# Side-chain substitutions in a minibinder against antibiotic biosynthesis monooxygenase

The target is an antibiotic biosynthesis monooxygenase from Verrucomicrobiales.

Target sequence: MIFAKIHYSKPYEEMHDGMLSFLESRFDRVQGGLQCDSWIWIHFGQDKVAVDTFTSMNHEVKSATHGKHVGEVMRALQEKYQVEVYPEPETEAHEAL

Starting binder: NLVAEAFALIDIIKNYPGDNNAVVKMLILEGADIVLEVMKDPGISEEEVKEVKREMREALKILKSKVENPQLREKIETFIKGLQ

Backbone model:
Amino acid sequence: MIFAKIHYSKPYEEMHDGMLSFLESRFDRVQGGLQCDSWIWIHFGQDKVAVDTFTSMNHEVKSATHGKHVGEVMRALQEKYQVEVYPEPETEAHEAL
Amino acid sequence: NLVAEAFALIDIIKNYPGDNNAVVKMLILEGADIVLEVMKDPGISEEEVKEVKREMREALKILKSKVENPQLREKIETFIKGLQ
């Protein structure tokens, strides 16, 4: 499920390190990589929030579950980035077949 | 023929070595798109749709076994679950 999109004009490859460092400064359990996408995972026990460019050239906020963990990540990102929060979560194409 | 195109893509996914992450990403996205197109086509029987989904799921299991990137492995697994 896609909960939000982060708007910026730079390529996501240039945004990756700053965004990863920012999220690492706000959350304890963060990992990420920049292979063919920028991907950042924030862990909350059994739940995970993904901030990645898999379905868009700009980072999107994703989770398999609803909850406080998604809201916390979105609120943190809103402090530094232009975040468009969706009124209804969107499905990634490969999720809903 | 859309079903033939779907099986051609399934064969490509099944046989891809998994060594280029950009190609793996493209195969996941194109695979999802063609399954959706097959599902939407009123000329394609329910049995044909089930066959395409089954074969895609098996091809994705094989591809996942070759892919090392954690992000792409998760996206493949989500796709496999969505085909059930």
């Amino acid at each position: 499920m896609i909960f939000a999109k982060i708007h910026y004009s730079k390529p996501y490859e240039e945004m990756h390190d700053g965004m990863l460092s920012f999220l690492e400064s706000r959350f304890d359990r963060v990992q990420g990589g920049l292979q063919c996408d920028s991907w950042i995972w924030i862990h909350f026990g059994q739940d995970k929030v993904a901030v990645d460019t898999f379905t868009s050239m700009n980072h999107e906020v994703k989770s398999a579950t609803h909850g406080k963990h998604v809201g916390e990540v979105m609120r943190a990102l809103q402090e530094k980035y232009q975040v468009e929060v969706y009124p209804e979560p969107e499905t990634e194409a490969h999720e809903a077949l | 023929n859309l079903v033939a195109e779907a099986f051609a893509l399934i064969d490509i996914i099944k046989n891809y070595p998994g060594d280029n992450n950009a190609v793996v990403k493209m195969l996941i996205l194109e695979g999802a798109d063609i399954v959706l197109e097959v599902m939407k086509d009123p000329g394609i029987s329910e049995e044909e749709v089930k066959e395409v989904k089954r074969e895609m799921r098996e091809a994705l299991k094989i591809l996942k076994s070759k892919v090392e990137n954690p992000q792409l492995r998760e996206k493949i697994e989500t796709f496999i679950k969505g085909l059930q």

All structures here are computed models, and the binding outcomes drawn from them are predictions, not measurements.

## Substituting Arg53, Phe70, Ala75 and Ser78

With arginine in place of Lys53, phenylalanine in place of Pro70, alanine in place of Lys75 and serine in place of Thr78, the binder scores far below the starting design. Originally, on helix 4, Pro70 rests against target Trp39 and Trp41, and Lys75 forms salt bridges with target Asp52 and Glu92. Losing that positive charge may contribute, but the variant yields no reliable complex to inspect.

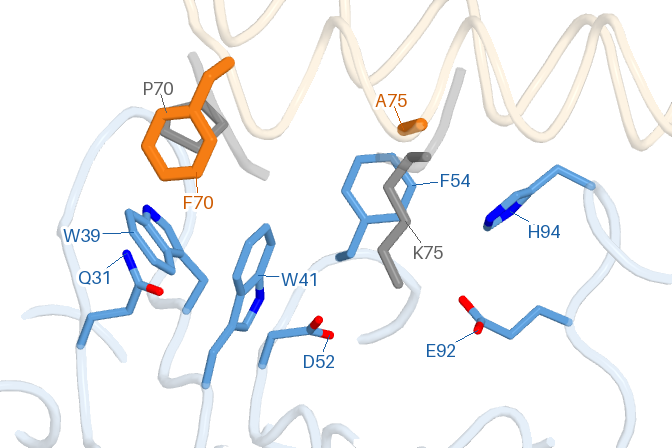
Alanine in place of Lys75 and phenylalanine in place of Pro70 near target Trp39, Trp41, Asp52 and Glu92, with old side chains gray, new ones orange and target residues blue. These views use one predicted model apiece and draw its polar contacts as dashes; the text counts only contacts that most of the models share.

## Substituting Met28 and Ile29

Methionine in place of Ile28 and isoleucine in place of Leu29 greatly reduce predicted binding. Both original residues lie on helix 2 against target Phe54. The replacements are also hydrophobic, suggesting that shape matters, although the variant's placement is uncertain.

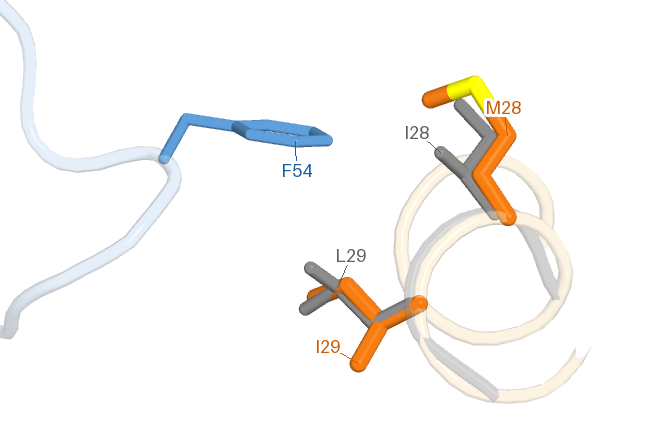
Methionine in place of Ile28 and isoleucine in place of Leu29, overlaid on the earlier pose beside target Phe54.

## Substituting Glu28 and Ala29

Glutamate in place of Ile28, with alanine in place of Leu29, has a strongly negative predicted effect. No dependable pose emerges. A carboxylate and a lone methyl group probably cover the ring of target Phe54 less well than two branched hydrocarbon chains.

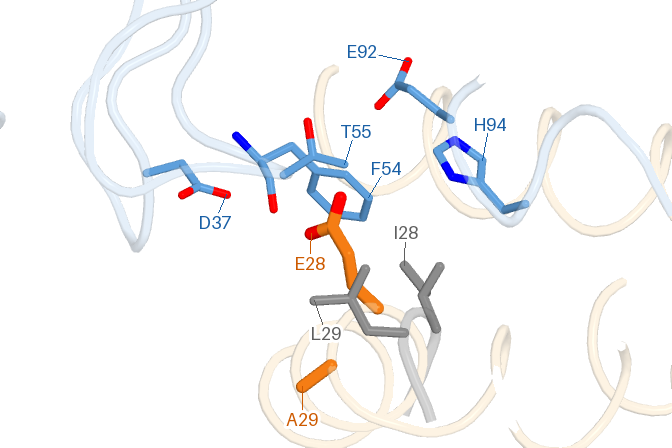
Glutamate in place of Ile28 and alanine in place of Leu29, overlaid on the earlier pose near target Asp37, Phe54 and Glu92.

## Substituting Tyr25, Gln29, Ala39 and Tyr75

The modelled interaction gets much weaker with tyrosine in place of both Lys25 and Lys75, glutamine in place of Leu29 and alanine in place of Met39. In the starting design, Lys25 on helix 2 pairs with target Asp37, and Met39 touches target Leu97. Removing both lysines plausibly leaves three target carboxylates without partners, though the model is too uncertain to show this.

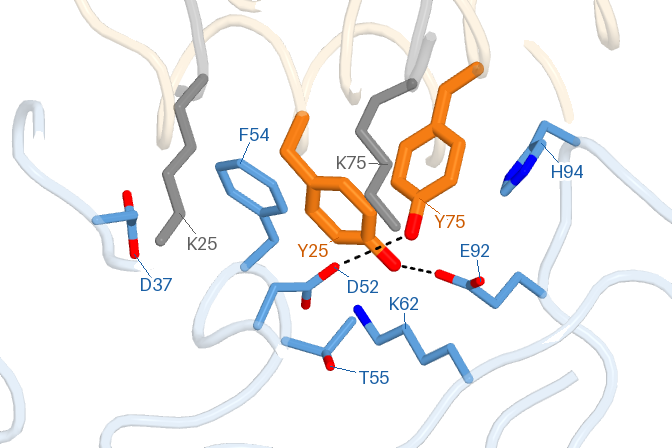
Tyrosine in place of Lys25 and Lys75, near target Asp37, Asp52, Phe54 and Glu92.

## Substituting Trp28 and Arg71

A variant with tryptophan in place of Ile28 and arginine in place of Gln71 scores far below the incumbent, still the starting design. Gln71, on helix 4, ordinarily lies against target Trp39 and Asp52. Both replacements are larger and may crowd the interface, but without a credible pose this remains conjecture.

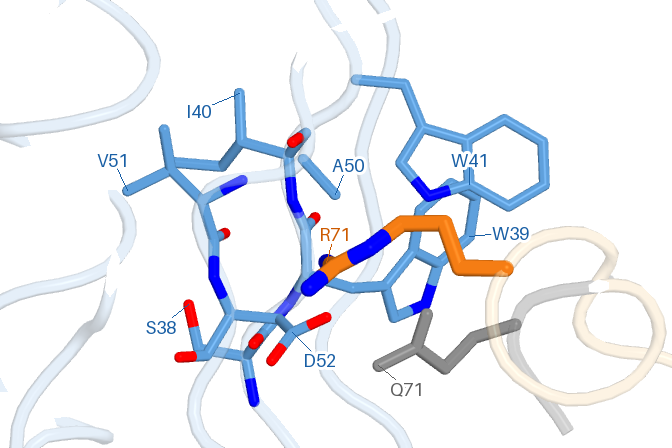
Arginine in place of Gln71, overlaid on the earlier pose near target Trp39, Trp41 and Asp52.

## Substituting Tyr25 and Gln79

With tyrosine in place of Lys25 and glutamine in place of Phe79, predicted binding is sharply reduced. Besides its salt bridge, Lys25 hydrogen-bonds to the target backbone at Thr53 and Phe54, while Phe79 covers target His94 and Leu97. Either loss could explain why the variant cannot be placed reliably.

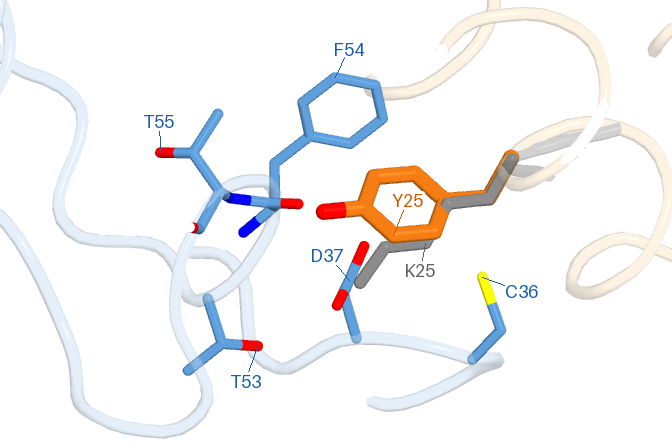
Tyrosine in place of Lys25, overlaid on the earlier pose near target Asp37, Thr53 and Phe54.

## Substituting Lys39 and Asp74

Lysine in place of Met39 and aspartate in place of Glu74 improve predicted binding, and both are carried forward. On helix 4, the shorter acid keeps the contact with target Trp41 and the salt bridge to target Lys48. Lys39 only grazes target Leu97. Elsewhere, binder Gln71 gains a hydrogen bond to target Trp41, while binder Lys25 loses packing against target Asp37. These small shifts do not clearly explain the gain.

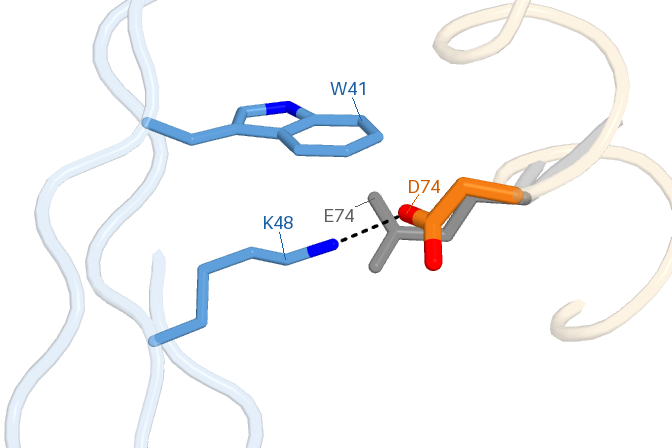
Aspartate in place of Glu74, beside target Trp41 and Lys48.

## Substituting Phe69 and His74

With phenylalanine in place of Asn69 and histidine in place of Asp74, the modelled interface deteriorates severely. In the loop before helix 4, Phe69 trades a hydrogen bond to target Gln35 for packing against target Gln35 and Trp39. His74 offers target Lys48 a hydrogen bond but no salt bridge, and binder Lys25 loses its bridge to target Asp37. The two lost ion pairs probably outweigh the added packing.

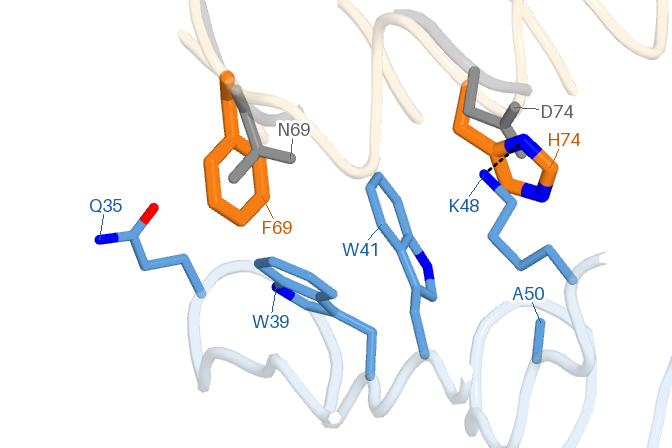
Phenylalanine in place of Asn69 and histidine in place of Asp74, near target Gln35, Trp39, Trp41 and Lys48.

## Substituting Val28, Leu69, Glu70 and Asp82

Valine in place of Ile28, leucine in place of Asn69, glutamate in place of Pro70 and aspartate in place of Gly82 make the modelled interaction far weaker. Val28 scarcely reaches target Phe54, Leu69 loses the hydrogen bond to target Gln35, and Glu70 gives up target Trp39. Binder Lys75 also loses its bridge to target Glu92. New hydrogen bonds, including Glu70 to target Gln31 and Asp82 to target His94, apparently cannot compensate.

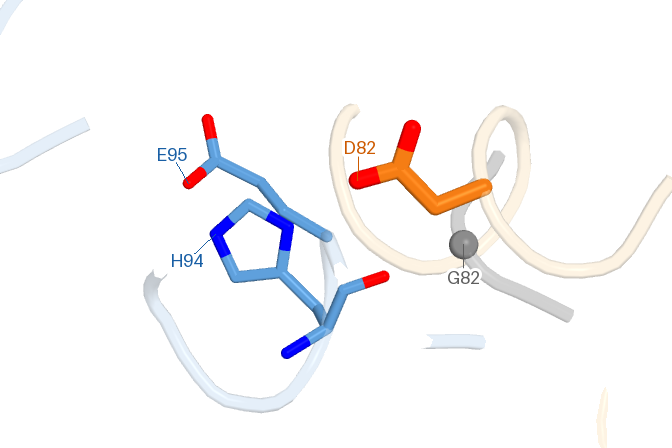
Aspartate in place of Gly82, beside target His94 and Glu95.

## Substituting Asp69 and Glu75

For aspartate in place of Asn69 and glutamate in place of Lys75, the predicted effect is strongly negative. The bound arrangement is unresolved, but repulsion is a likely cause: an acid replaces the lysine that paired with target Asp52 and Glu92.

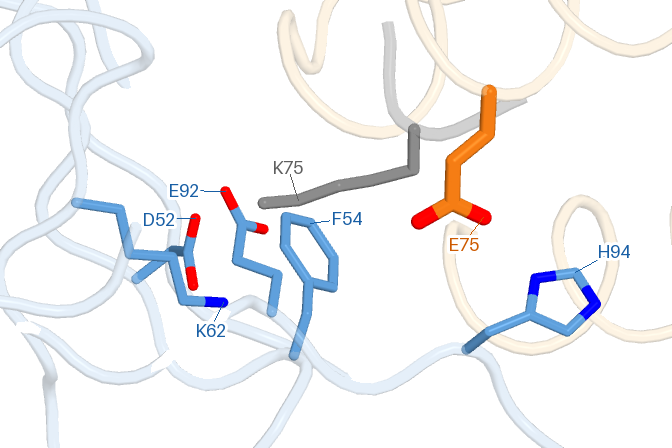
Glutamate in place of Lys75, near target Asp52, Lys62 and Glu92.

## Substituting Phe53, Arg69, Tyr71 and Ser75

This variant has phenylalanine in place of Lys53, arginine in place of Asn69, tyrosine in place of Gln71 and serine in place of Lys75, and it scores far below the incumbent. It gives no trustworthy complex. Losing the Lys75 bridges may matter, as may losing the hydrogen bonds from Gln71 to target Trp41 and Asp52.

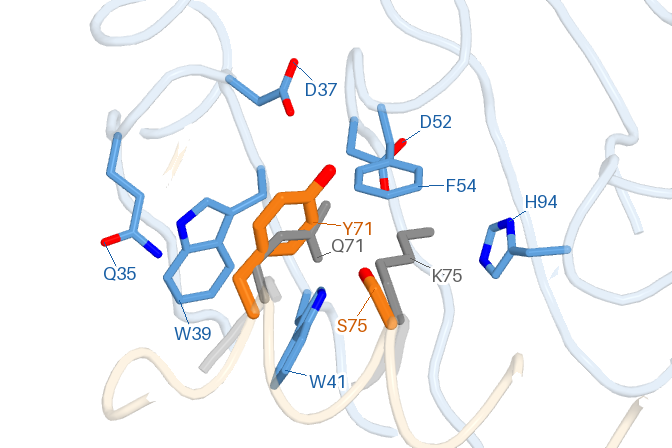
Tyrosine in place of Gln71 and serine in place of Lys75, near target Trp39, Trp41, Asp52 and Phe54.

## Substituting Arg22 and Lys72

With arginine in place of Ala22 and lysine in place of Leu72, the modelled interaction gets stronger, and this variant becomes the incumbent. Both old side chains made only glancing contact. Arg22, on helix 2, now reaches target Cys36. Lys72 lies against target Phe54, pairs with target Asp37 and hydrogen-bonds to the backbone of target Gln35. Longer, positive side chains seem to suit this acidic loop, though their separate contributions are unknown.

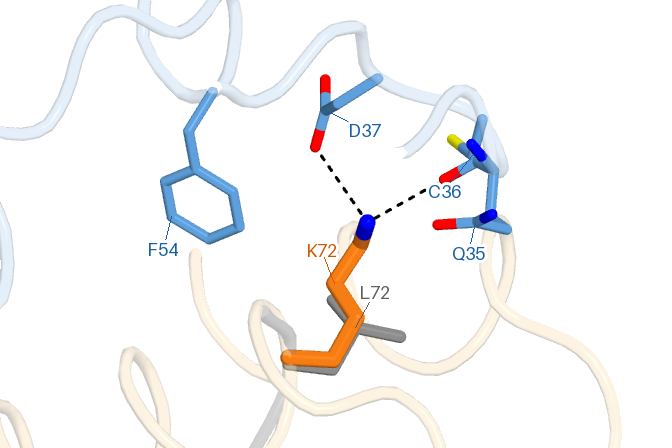
Lysine in place of Leu72, among target Gln35, Cys36, Asp37 and Phe54.

## Substituting Ile36 and Val62

Isoleucine in place of Leu36 and valine in place of Ile62 leave predicted binding essentially unchanged, so the incumbent stays. Ile36, on helix 2, meets target Leu97 more fully, perhaps offsetting a lost contact between binder Ile28 and target His94. Position 62, on helix 3, makes no lasting target contact with either side chain.

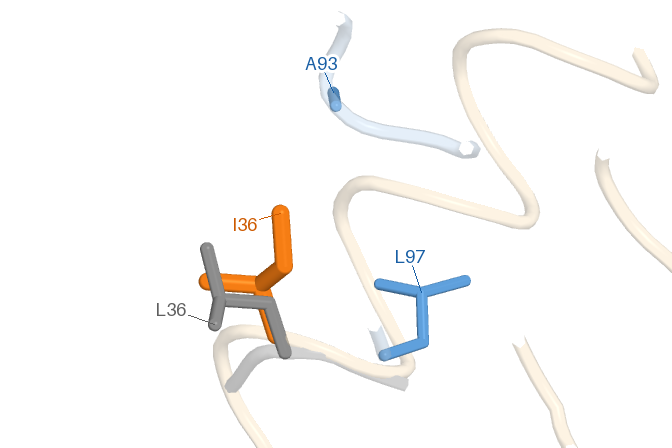
Isoleucine in place of Leu36, beside target Ala93 and Leu97.

## Substituting Tyr27, Ile36, His71 and Leu72

Tyrosine in place of Leu27, isoleucine in place of Leu36, histidine in place of Gln71 and leucine in place of Lys72 have a positive predicted effect, and all four are kept. His71 hydrogen-bonds to target Asp37 and nestles against target Trp39, Asp52 and Phe54. Leu72 gives up the lysine's polar bonds and touches target Cys36. Ile36 contacts target Ala93 and Leu97, while Tyr27 stays off the interface. The histidine ring may take over the job of engaging Asp37 while adding packing, but no variant isolates it.

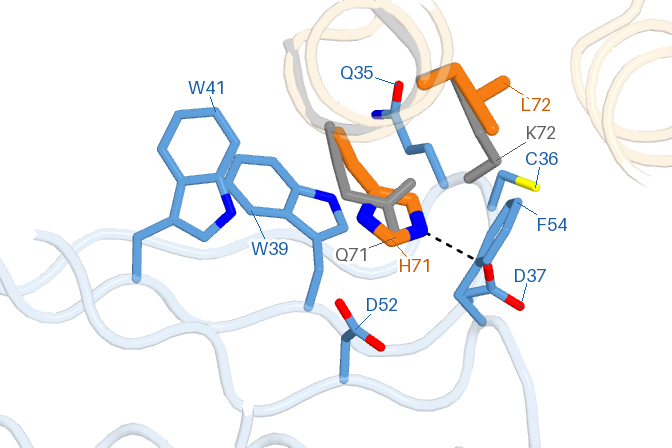
Histidine in place of Gln71 and leucine in place of Lys72, near target Cys36, Asp37, Trp39, Asp52 and Phe54.

## Substituting Tyr32 and Thr75

Tyrosine in place of Ala32 and threonine in place of Lys75 reduce predicted binding. On helix 2, Tyr32 keeps alanine's contacts with target Ala93 and His94 and adds target Leu97. Thr75 still touches target Phe54 but forms neither salt bridge, and binder Lys25 loses its bridge to target Asp37. The missing ion pairs seem to cost more than the ring gains.

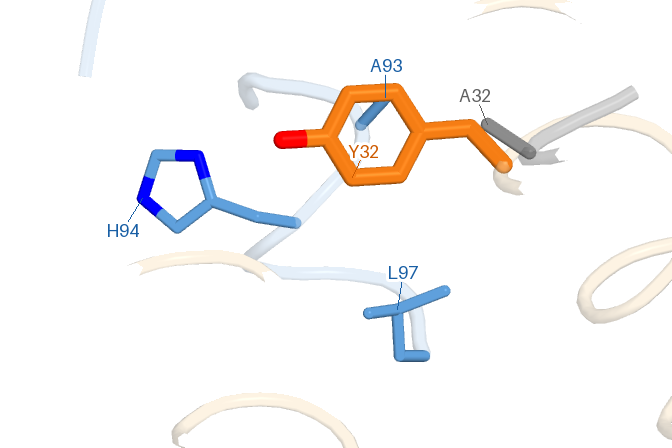
Tyrosine in place of Ala32, beside target Ala93, His94 and Leu97.

## Substituting Leu36 and Phe75

With leucine in place of Ile36 and phenylalanine in place of Lys75, the modelled interface deteriorates greatly. Leu36 keeps the same neighbours, which points to position 75. Phe75 lies against target Phe54 and His94 but cannot pair with the two acids. Binder His71 also shifts its hydrogen bond from target Asp37 to target Asp52.

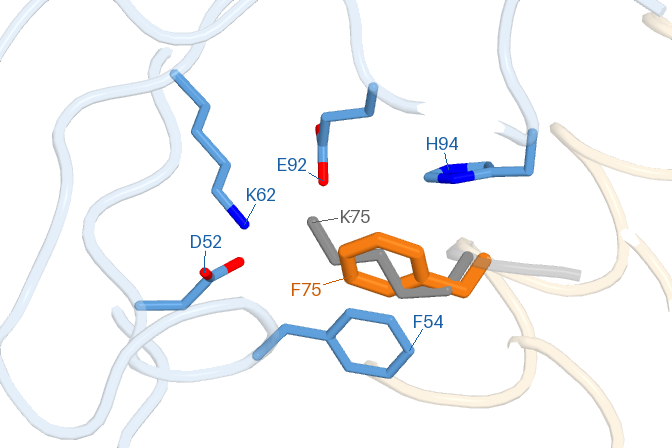
Phenylalanine in place of Lys75, near target Asp52, Phe54, Glu92 and His94.

## The final design and what the target favors

The best design carries Arg22, Tyr27, Ile36, Lys39, His71 and Asp74, and its predicted binding is greatly improved over the start.

Final binder: NLVAEAFALIDIIKNYPGDNNRVVKMYILEGADIVIEVKKDPGISEEEVKEVKREMREALKILKSKVENPHLRDKIETFIKGLQ

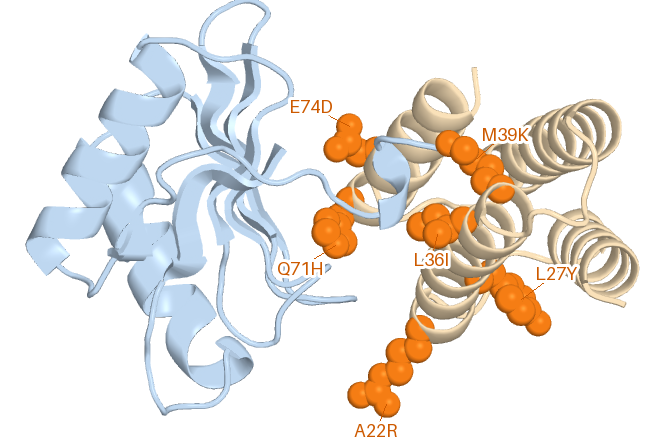
The final complex, with the target pale blue, the binder pale orange and side chains that differ from the start as orange spheres.

The predictions favor a binder whose helices 2 and 4 combine matched charges with closely fitted packing. Because substitutions always come in groups, each preference is an inference. The charged anchors are binder Lys75 for target Asp52 and Glu92, Lys25 for target Asp37, and an acid at 74 for target Lys48. A further partner for target Asp37, either Lys72 or His71, accompanies improvement.

For packing, the models favor binder Ile28 and Leu29 on target Phe54, and Pro70 on target Trp39 and Trp41. Hydrophobic side chains at binder positions 35, 36, 79 and 83 surround target Leu97.

The changes to avoid are removing or reversing the anchoring charges, reshaping the binder's 28 and 29 pair, and perhaps replacing binder Asn69. Every variant lacking Lys75 scores below its incumbent, even where it gains aromatic contacts.